Recognition of a Glaciimonas protein by an antibody Fv

A surface that mixes lysines with aliphatic side chains and exposed backbone poses a problem of compensation: each polar group that a binder strips of water needs a new partner. Here such a surface lay across the strands and loops of a putative house-cleaning NTP pyrophosphatase (Maf/HAM1 superfamily) from Glaciimonas.

Target sequence, possibly a single domain: MNDTQNLPPLPDRLSVDPRSPYHNAAIFEHHVGIKLNDKERFDVEEYCISEGWIKVAAGKALDRNGNPLMTKVKGTVEAFYR

Starting Fv: VH: QVQLQESGPGLVKPSETLSLTCTVSGGSLSSDEQSWGWIRQPPGKGLEWIGSIYYTGVTFYNPSLKSRVTISVDTSKNQFSLKMNSMTAADTAVYYCARLGDDSDDPGTIDLDGYFEYWGQGTLVTVSS VL: QSALTQPPSVSGAPGQRVAISCTGSSANIGAYDDVHWYQQLPRTAPKLLIYGSNKRPSGVPDRFSGSQSGTSASLVITGLQPEDEADYFCQSFDDDDLRVVFGTGTKVTVL

This is the structural model for those sequences.
Amino acid sequence: MNDTQNLPPLPDRLSVDPRSPYHNAAIFEHHVGIKLNDKERFDVEEYCISEGWIKVAAGKALDRNGNPLMTKVKGTVEAFYR
Amino acid sequence: QVQLQESGPGLVKPSETLSLTCTVSGGSLSSDEQSWGWIRQPPGKGLEWIGSIYYTGVTFYNPSLKSRVTISVDTSKNQFSLKMNSMTAADTAVYYCARLGDDSDDPGTIDLDGYFEYWGQGTLVTVSS
Amino acid sequence: QSALTQPPSVSGAPGQRVAISCTGSSANIGAYDDVHWYQQLPRTAPKLLIYGSNKRPSGVPDRFSGSQSGTSASLVITGLQPEDEADYFCQSFDDDDLRVVFGTGTKVTVL
């Protein structure tokens, strides 16, 4: 069975955080890969293709509530199913 | 129009602590909206980042200096500061304070790869007995 | 280790084009589209010249341009002028060490 027959389209912006308005649980039933500047990244918390960035954790830094601080890494973003 | 001015001693004895203050004028110092850095330059040499303090209060330091550096903000005085312990002759440099450019709109996001938009004039610190 | 590599000096006559390279690694320039450049006139503080690899702040002439590819970046000055004689430094962020890194600096001489 060809898995590509049932894959939802990957959106312009996607977050792994279930609380984000950019989260999509149906997509995360599959394995998503992300490239930034033609190099695959495995630490991506959120991406946006049209704005050209990914969000990754800013080291181990935390905000006042103990949540990880994020940093945007700018570049050409490609998302794909593995 | 933001201006930054470093102040502190120009001469420090070996093993003592350097304490520098950067006074911000032409704007306000706010931990919610502004991020700041310290950079140094030995005479005739290149630039070395010391550390940054972000609008969230979080600090990042040059790993080679981290054990002896503290950066803090005093918004009531429109100031931020650098303390560096255990000074040696290798620490003789012009010390600059700077404001990071702010391109981060999102809550819980800081720009680790950000640029230094405005610089103070620099202050020479000589470490000598 | 903790510095991006730049040529120590470049020179050109007025009106010519000079290019300054800034070479890093996959952990810094190769990981980010976010190289910055600073101009330091003699006996003055550095001044932001290019940010985000190719953007000019207000007041920087369009004869200054930046680009990056792979693990390297370049600053190009076209129409070289006597007031461009200065030191130029690149900046990136190193993702392995979580540190800001500057280039070794390039002195531009106008002949």
């Amino acid at each position: 069975m060809n898995d590509t027959q049932n894959l939802p389209p990957l959106p312009d912006r996607l977050s792994v955080d279930p609380r984000s308005p950019y989260h999509n649980a149906a997509i995360f039933e599959h394995h998503v890969g992300i490239k930034l500047n033609d190099k695959e990244r495995f630490d991506v918390e959120e991406y946006c293709i049209s704005e050209g960035w990914i969000k990754v954790a800013a080291g181990k830094a935390l905000d006042r509530n103990g949540n990880p601080l994020m940093t945007k890494v700018k570049g050409t973003v490609e998302a794909f199913y593995r | 129009q933001v201006q930054l001015q470093e102040s502190g001693p120009g001469l420090v004895k070996p093993s003592e602590t350097l304490s520098l203050t950067c006074t911000v004028s032409g704007g306000s110092l706010s931990s919610d909206e502004q991020s700041w850095g310290w950079i140094r330059q030995p005479p005739g040499k290149g630039l070395e980042w010391i550390g940054s303090i972000y609008y969230t209060g979080v600090t990042f330091y040059n790993p080679s200096l981290k054990s002896r550096v503290t950066i803090s903000v005093d918004t009531s005085k429109n100031q931020f500061s650098l303390k560096m312990n255990s000074m040696t002759a290798a620490d003789t440099a012009v010390y600059y304070c700077a404001r990071l450019g702010d391109d981060s709109d999102d809550p819980g996001t800081i720009d680790l790869d950000g640029y230094f938009e405005y610089w103070g004039q620099g202050t020479l610190v000589t470490v000598s007995s | 280790q903790s510095a991006l590599t730049q040529p120590p000096s470049v020179s050109g006559a007025p009106g010519q084009r000079v290019a300054i390279s800034c070479t890093g690694s996959s952990a810094n320039i190769g990981a980010y589209d976010d190289v910055h450049w600073y101009q330091q006139l003699p006996r003055t503080a550095p001044k932001l010249l290019i940010y985000g690899s190719n953007k000019r702040p207000s007041g920087v002439p369009d004869r200054f341009s930046g680009s990056q590819s792979g693990t390297s970046a370049s600053l190009v000055i076209t129409g070289l002028q006597p007031e461009d004689e200065a030191d130029y430094f690149c900046q990136s962020f190193d993702d392995d060490d979580l540190r800001v890194v500057f280039g070794t600096g390039t002195k531009v001489t106008v002949l």

Every statement about binding rested on a computed assessment of a predicted structure, and nothing was measured. Antibody residues carry H: or L: and are numbered sequentially along each chain; target residues have no prefix. Each mutant was made from the parent sequence, the best design up to that point, which changed only where stated.

The first mutant was H:Y55E/H:D106Q/H:I110W. H:Tyr55 in CDR-H2 had grazed Arg64. In CDR-H3, H:Asp106 had formed salt bridges with Lys55 and Lys72, while H:Ile110 lay against Ala58 and hydrogen-bonded through its backbone to Met70 and Thr71. As modelled, the set was a large loss for binding. No reliable pose emerged, and no single substitution could be blamed.

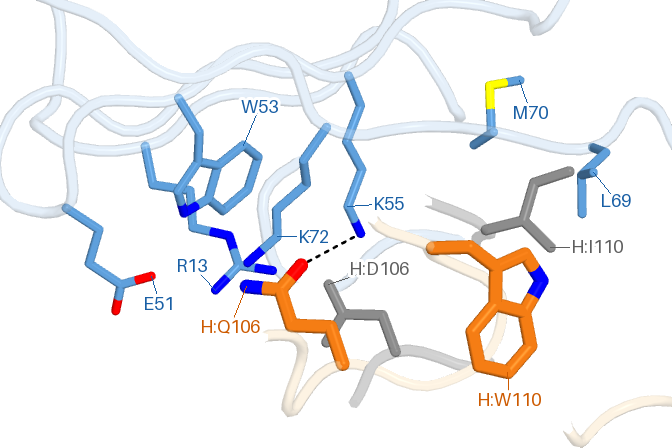
H:I110W and H:D106Q near Lys55, Met70 and Lys72, with old side chains gray, new ones orange and target residues blue. In every panel, a dashed line is a polar contact in that particular model; only those that persist from model to model count as bonds in the text.

H:F60Y added a hydroxyl to a CDR-H2 ring that rested on Ala58 and Ala61. It was predicted to underperform the parent sequence. The pose was uncertain, but a polar group may have been poorly accommodated beside those methyl groups.

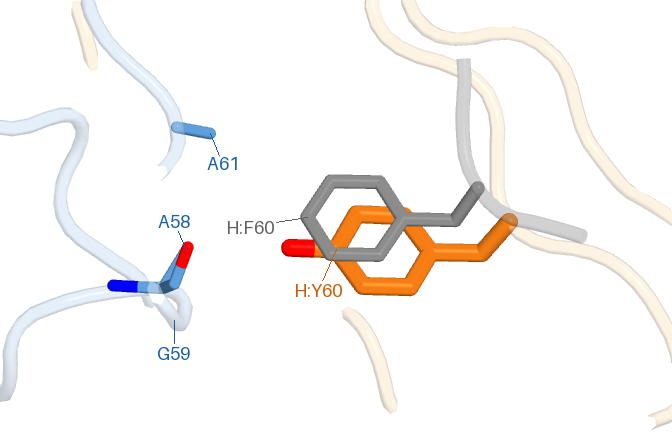
H:F60Y beside Ala58, Gly59 and Ala61.

H:V58L/L:L98H replaced a CDR-H2 valine lying on Leu69 and a CDR-L3 leucine brushing Gly59. This mutant was computed to be the weaker binder. H:Leu58 met Ala61, L:His98 found no lasting partner, and H:Phe60 lost both alanine contacts, suggesting that the longer residue at H:58 displaced the ring.

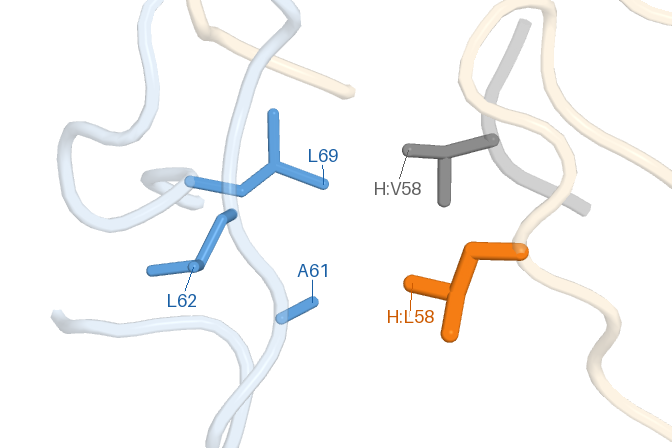
H:V58L with Ala61, Leu62 and Leu69.

H:S104D/H:G108N altered CDR-H3, where the serine had no steady contact and the glycine shared a backbone hydrogen bond with Met70. In silico, affinity improved, and the mutant became the parent sequence. H:Asp104 formed a salt bridge with Lys72. H:Asn108 kept the Met70 bond, lay against Asp63 and hydrogen-bonded to the Pro68 backbone. Either new polar side chain could have supplied the gain.

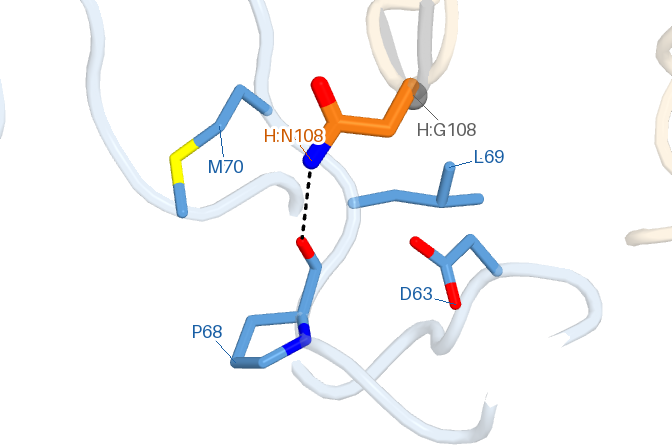
H:G108N among Asp63, Pro68, Leu69 and Met70.

H:T109V/L:D33N/L:D95S involved three loops. H:Thr109 had touched Thr71, L:Asp33 in CDR-L1 had engaged Asn37, Lys74 and Gly75, and L:Asp95 in CDR-L3 had paired with Arg41. The change was predicted to help binding and was carried forward. In a shifted pose, H:Val109 lay against Lys55, Met70 and Lys72, L:Asn33 only grazed Lys74, and L:Ser95 hydrogen-bonded to the Lys74 backbone. H:Ile110 gained a backbone bond to Lys72 and H:Glu33 a salt bridge to Arg64, although H:Phe60 left its alanines. Closer pairing of CDR-H3 with the target strand plausibly outweighed the losses.

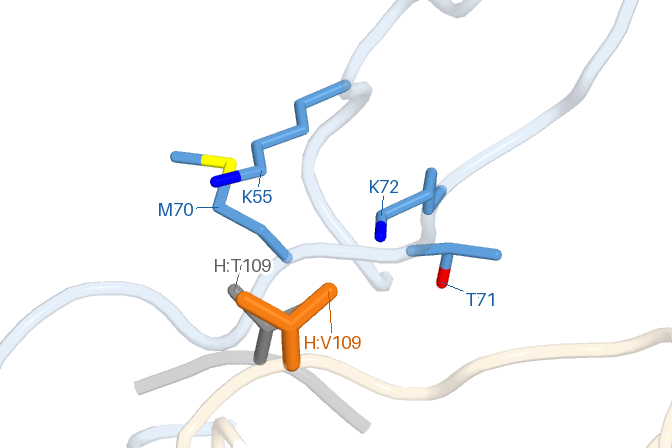
H:T109V with Lys55, Met70, Thr71 and Lys72.

In H:D106N/H:D113Q/L:S95A, the outgoing residues had respectively brushed Lys55, formed a salt bridge from CDR-H3 to Lys74, and bonded to that lysine's backbone. The prediction amounted to a large loss for binding. No dependable pose remained, perhaps because Lys74 was deprived of two partners at once.

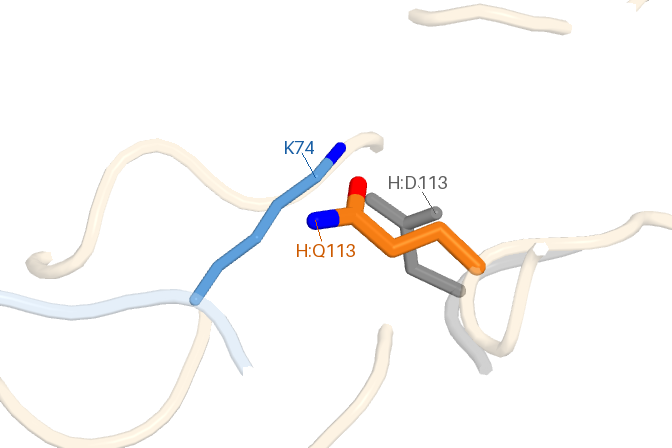
H:D113Q near Lys74, with the mutant laid onto the pose of the parent sequence.

H:G114S gave a side chain to a CDR-H3 position without stable target contact. Set against the parent sequence, it fell short in predicted binding. The serine found no partner either, and H:Val58 lost contact with Ala58. Glycine may have permitted a loop conformation less accessible to serine.

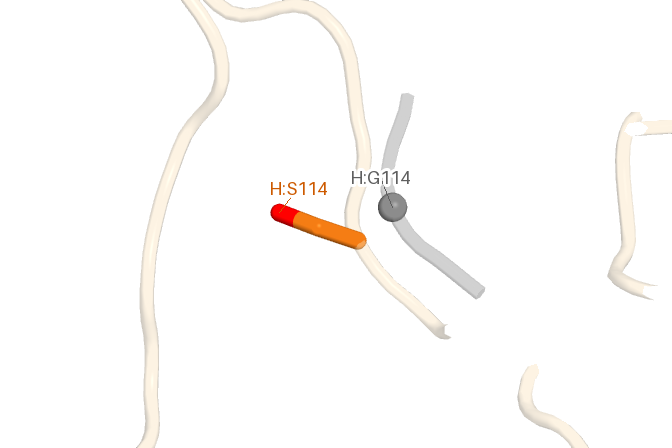
H:G114S, with no target residue close enough to be drawn.

H:N108D/L:N33D/L:S95L replaced the asparagine against Asp63, the asparagine grazing Lys74 and the serine bonded to the Lys74 backbone. The resulting Fv was modelled as much the weaker binder. H:Asp108 put negative charge beside Asp63, L:Asp33 regained Asn37, and L:Leu95 merely skimmed Arg41 and Val56. The pose moved, and the backbone bond between H:Ile110 and Lys72 disappeared. Charge repulsion and removal of the serine hydroxyl were both plausible causes.

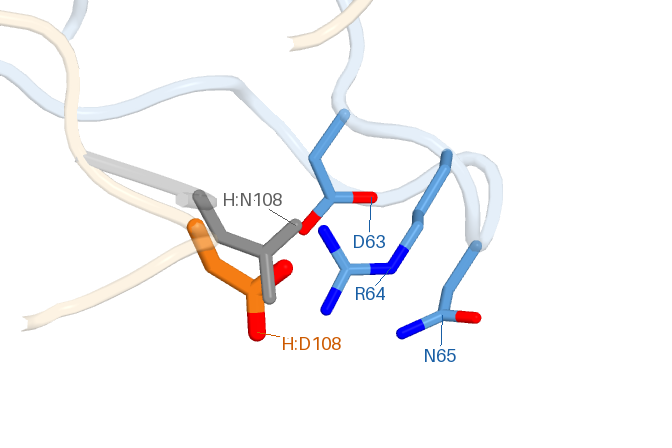
H:N108D beside Asp63, Arg64 and Asn65.

H:D113E lengthened the acid paired with Lys74 by one methylene. Computed affinity declined sharply. No pose could be assigned with confidence, but since the charge was unchanged, the reach and orientation of the carboxylate probably mattered.

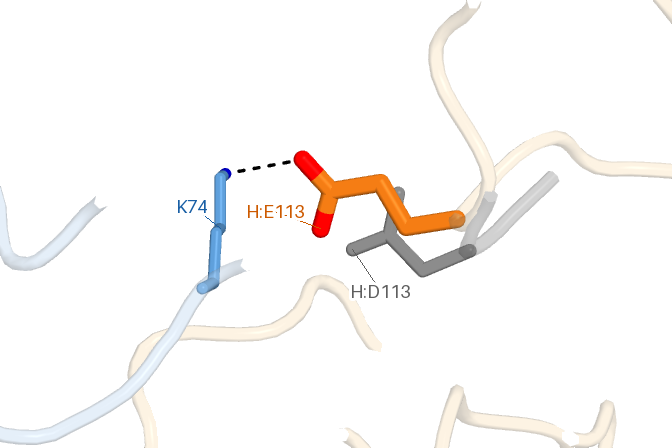
H:D113E beside Lys74.

H:D104S restored the starting serine in place of an acid paired with Lys72. The change was predicted to be neutral for binding, and the parent sequence kept its aspartate. The serine made no lasting contact and H:Glu33 lost its bridge to Arg64, but H:Asp111 took over Lys72, apparently compensating. This hinted that H:G108N had mattered more in the earlier pair.

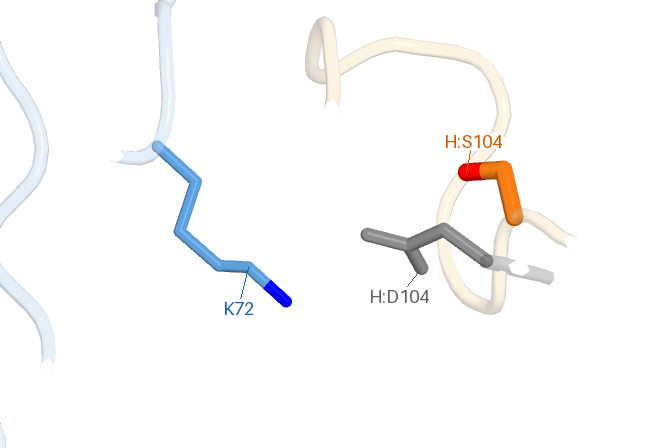
H:D104S beside Lys72.

H:I110F/H:D113L replaced the isoleucine that touched Leu69 and paired with the Met70 and Lys72 backbone, along with the aspartate bridging to Lys74. Judged by the prediction, this was a severe loss for binding. The pose was unresolved. Removing the carboxylate could have sufficed, so the effect of the phenylalanine remained unknown.

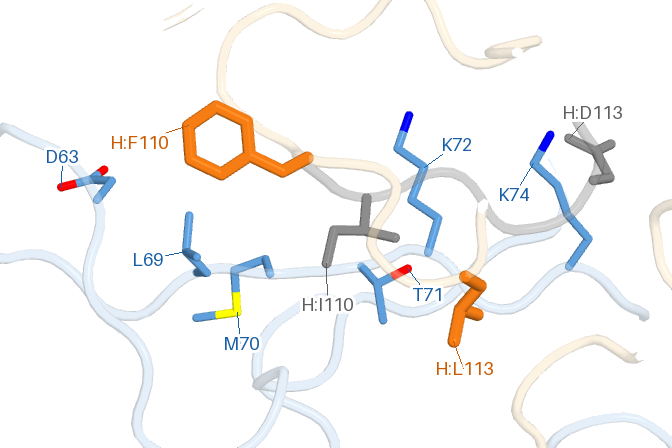
H:I110F and H:D113L with Leu69, Met70, Lys72 and Lys74.

H:Y55F removed the hydroxyl from a ring in glancing contact with Asp63 and Leu69. In predicted binding it roughly matched the parent sequence, and it was not retained. The phenyl ring settled against Leu69, and the hydroxyl appeared to contribute little.

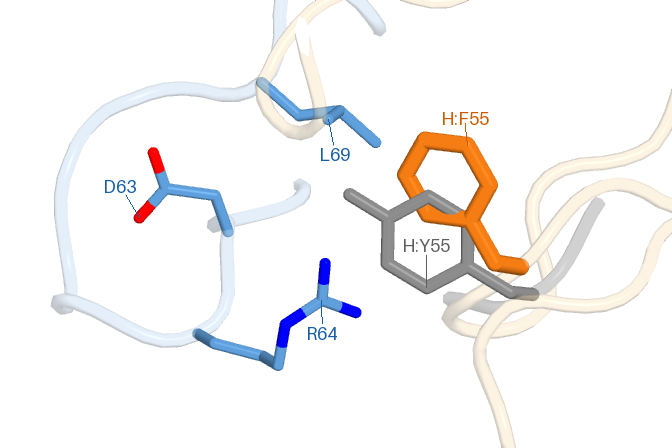
H:Y55F with Asp63, Arg64 and Leu69.

H:T56G deleted a CDR-H2 side chain that rested on Leu69. This mutant was computed to be the stronger binder and became the parent sequence. The glycine only brushed Ala61 and Leu69. H:Asp111 gained a salt bridge to Lys72, while H:Val109 lost its packing with Met70 and H:Ile110 with Leu69. The contacts gave no clear explanation, though a smaller, more flexible residue may have let the loops settle.

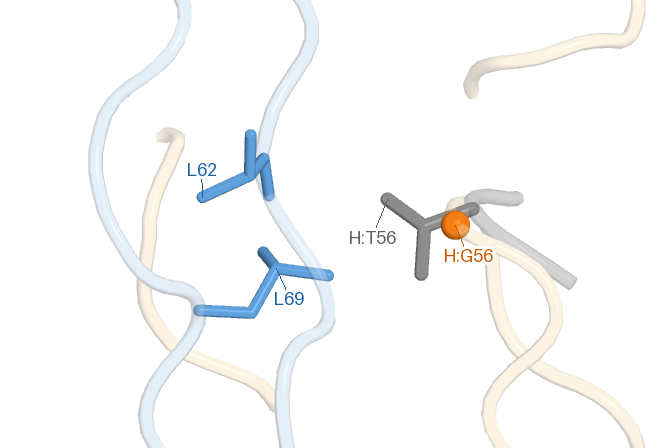
H:T56G near Leu62 and Leu69.

H:L100G/L:P57A/L:F93T changed residues in CDR-H3, CDR-L2 and CDR-L3, none in steady contact with the target. In silico, affinity declined. The replacements made no lasting contact either, but the links from H:Asp111 to Lys72 and L:Asp96 to Asn37 were lost, and H:Tyr55 moved off Leu69. The effect was probably indirect, through weakened support for the loops.

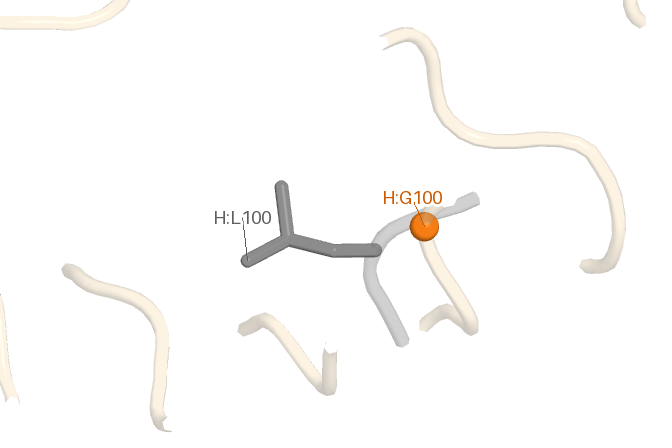
H:L100G, with no target residue within drawing range.

H:D113F put an aromatic ring in place of the carboxylate paired with Lys74. The change was predicted to hurt binding greatly. No trustworthy pose resulted. Together with the glutamate mutant, this suggested a need for a side chain both short and acidic.

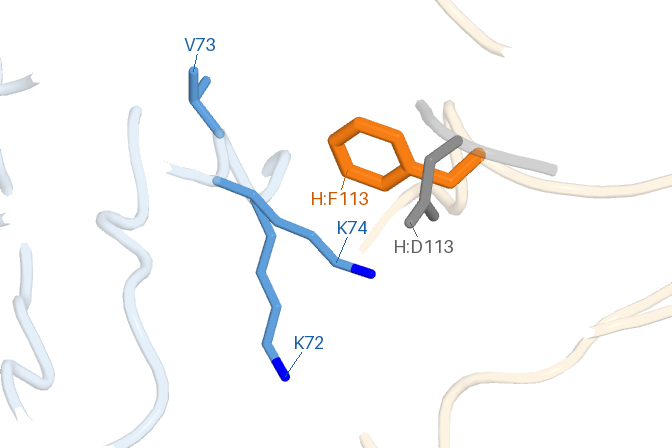
H:D113F near Lys72, Val73 and Lys74.

L:F93T was then made alone, at a CDR-L3 position with no persistent target contact. By the computed measure, it was a loss for binding. The threonine also stayed clear of the target, and L:Asp96 again lost its hydrogen bond to Asn37. The ring may therefore have helped position the loop.

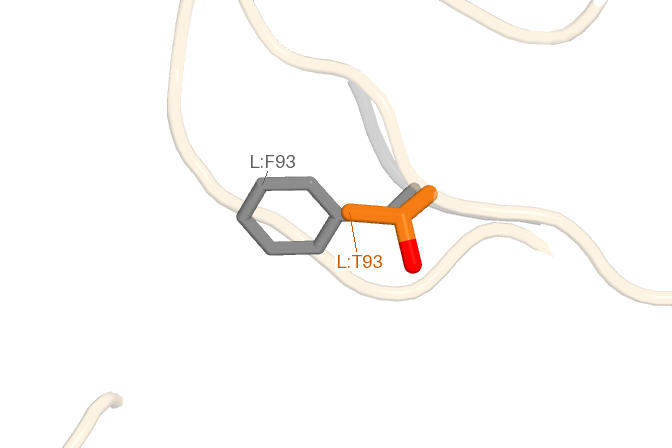
L:F93T, with no target residue near enough to show.

H:G56Y/H:I110G/L:D34E replaced the glycine skimming Ala61 and Leu69, the isoleucine backbone-bonded to Met70 and Lys72, and a CDR-L1 aspartate grazing Lys74. The set was predicted to underperform the parent sequence by a wide margin. H:Tyr56 lay against Asp63 and Leu69, and L:Glu34 remained peripheral. H:Gly110 lost the backbone bonds, perhaps because glycine lacks isoleucine's preference for an extended chain, although bulk at H:56 may also have contributed.

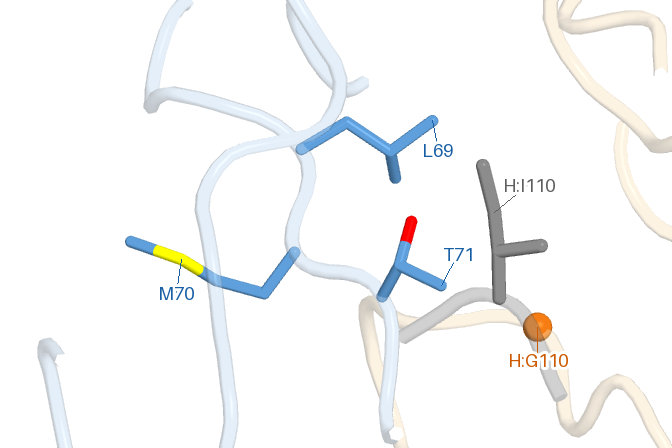
H:I110G with Leu69, Met70 and Thr71.

The best design overall carried H:T56G/H:S104D/H:G108N/H:T109V/L:D33N/L:D95S. Its interface was modelled with confidence, and its predicted binding was far better than that of the starting Fv.

Final sequence: VH: QVQLQESGPGLVKPSETLSLTCTVSGGSLSSDEQSWGWIRQPPGKGLEWIGSIYYGGVTFYNPSLKSRVTISVDTSKNQFSLKMNSMTAADTAVYYCARLGDDDDDPNVIDLDGYFEYWGQGTLVTVSS VL: QSALTQPPSVSGAPGQRVAISCTGSSANIGAYNDVHWYQQLPRTAPKLLIYGSNKRPSGVPDRFSGSQSGTSASLVITGLQPEDEADYFCQSFDSDDLRVVFGTGTKVTVL

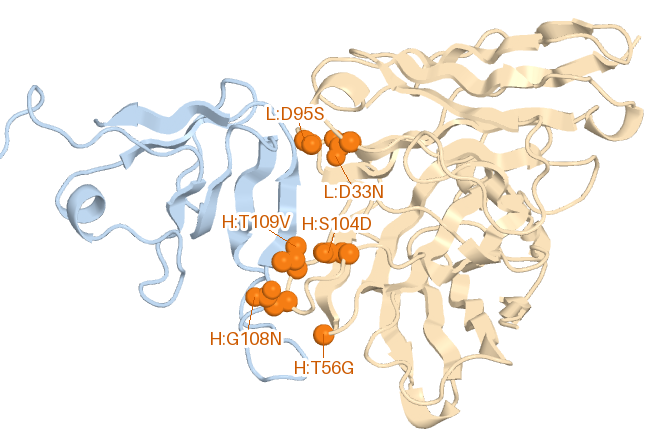
The final complex, with the target pale blue, the binder pale orange and side chains that differ from the start as orange spheres.

The predictions favored a CDR-H3 paired backbone to backbone with the target strand at Met70 and Lys72, using neutral, polar H:Asn108 beside Asp63 and the β-branched H:Val109 and H:Ile110. Acids met the surrounding lysines: H:Asp106 at Lys55, H:Asp111 or the dispensable H:Asp104 at Lys72, and, most clearly required, H:Asp113 at Lys74. Small, polar L:Ser95 bonded to the Lys74 backbone, while CDR-H2 fared best with glycine at H:56 and accepted either tyrosine or phenylalanine at H:55.

Single substitutions argued against a longer or apolar residue at H:113, serine at H:114, threonine in place of the ring at L:93 and, in the starting pose, tyrosine at H:60. Combined substitutions cautioned, less decisively, against an acid at H:108, leucine at H:58, glycine or an aromatic residue at H:110, and loss of the hydroxyl at L:95.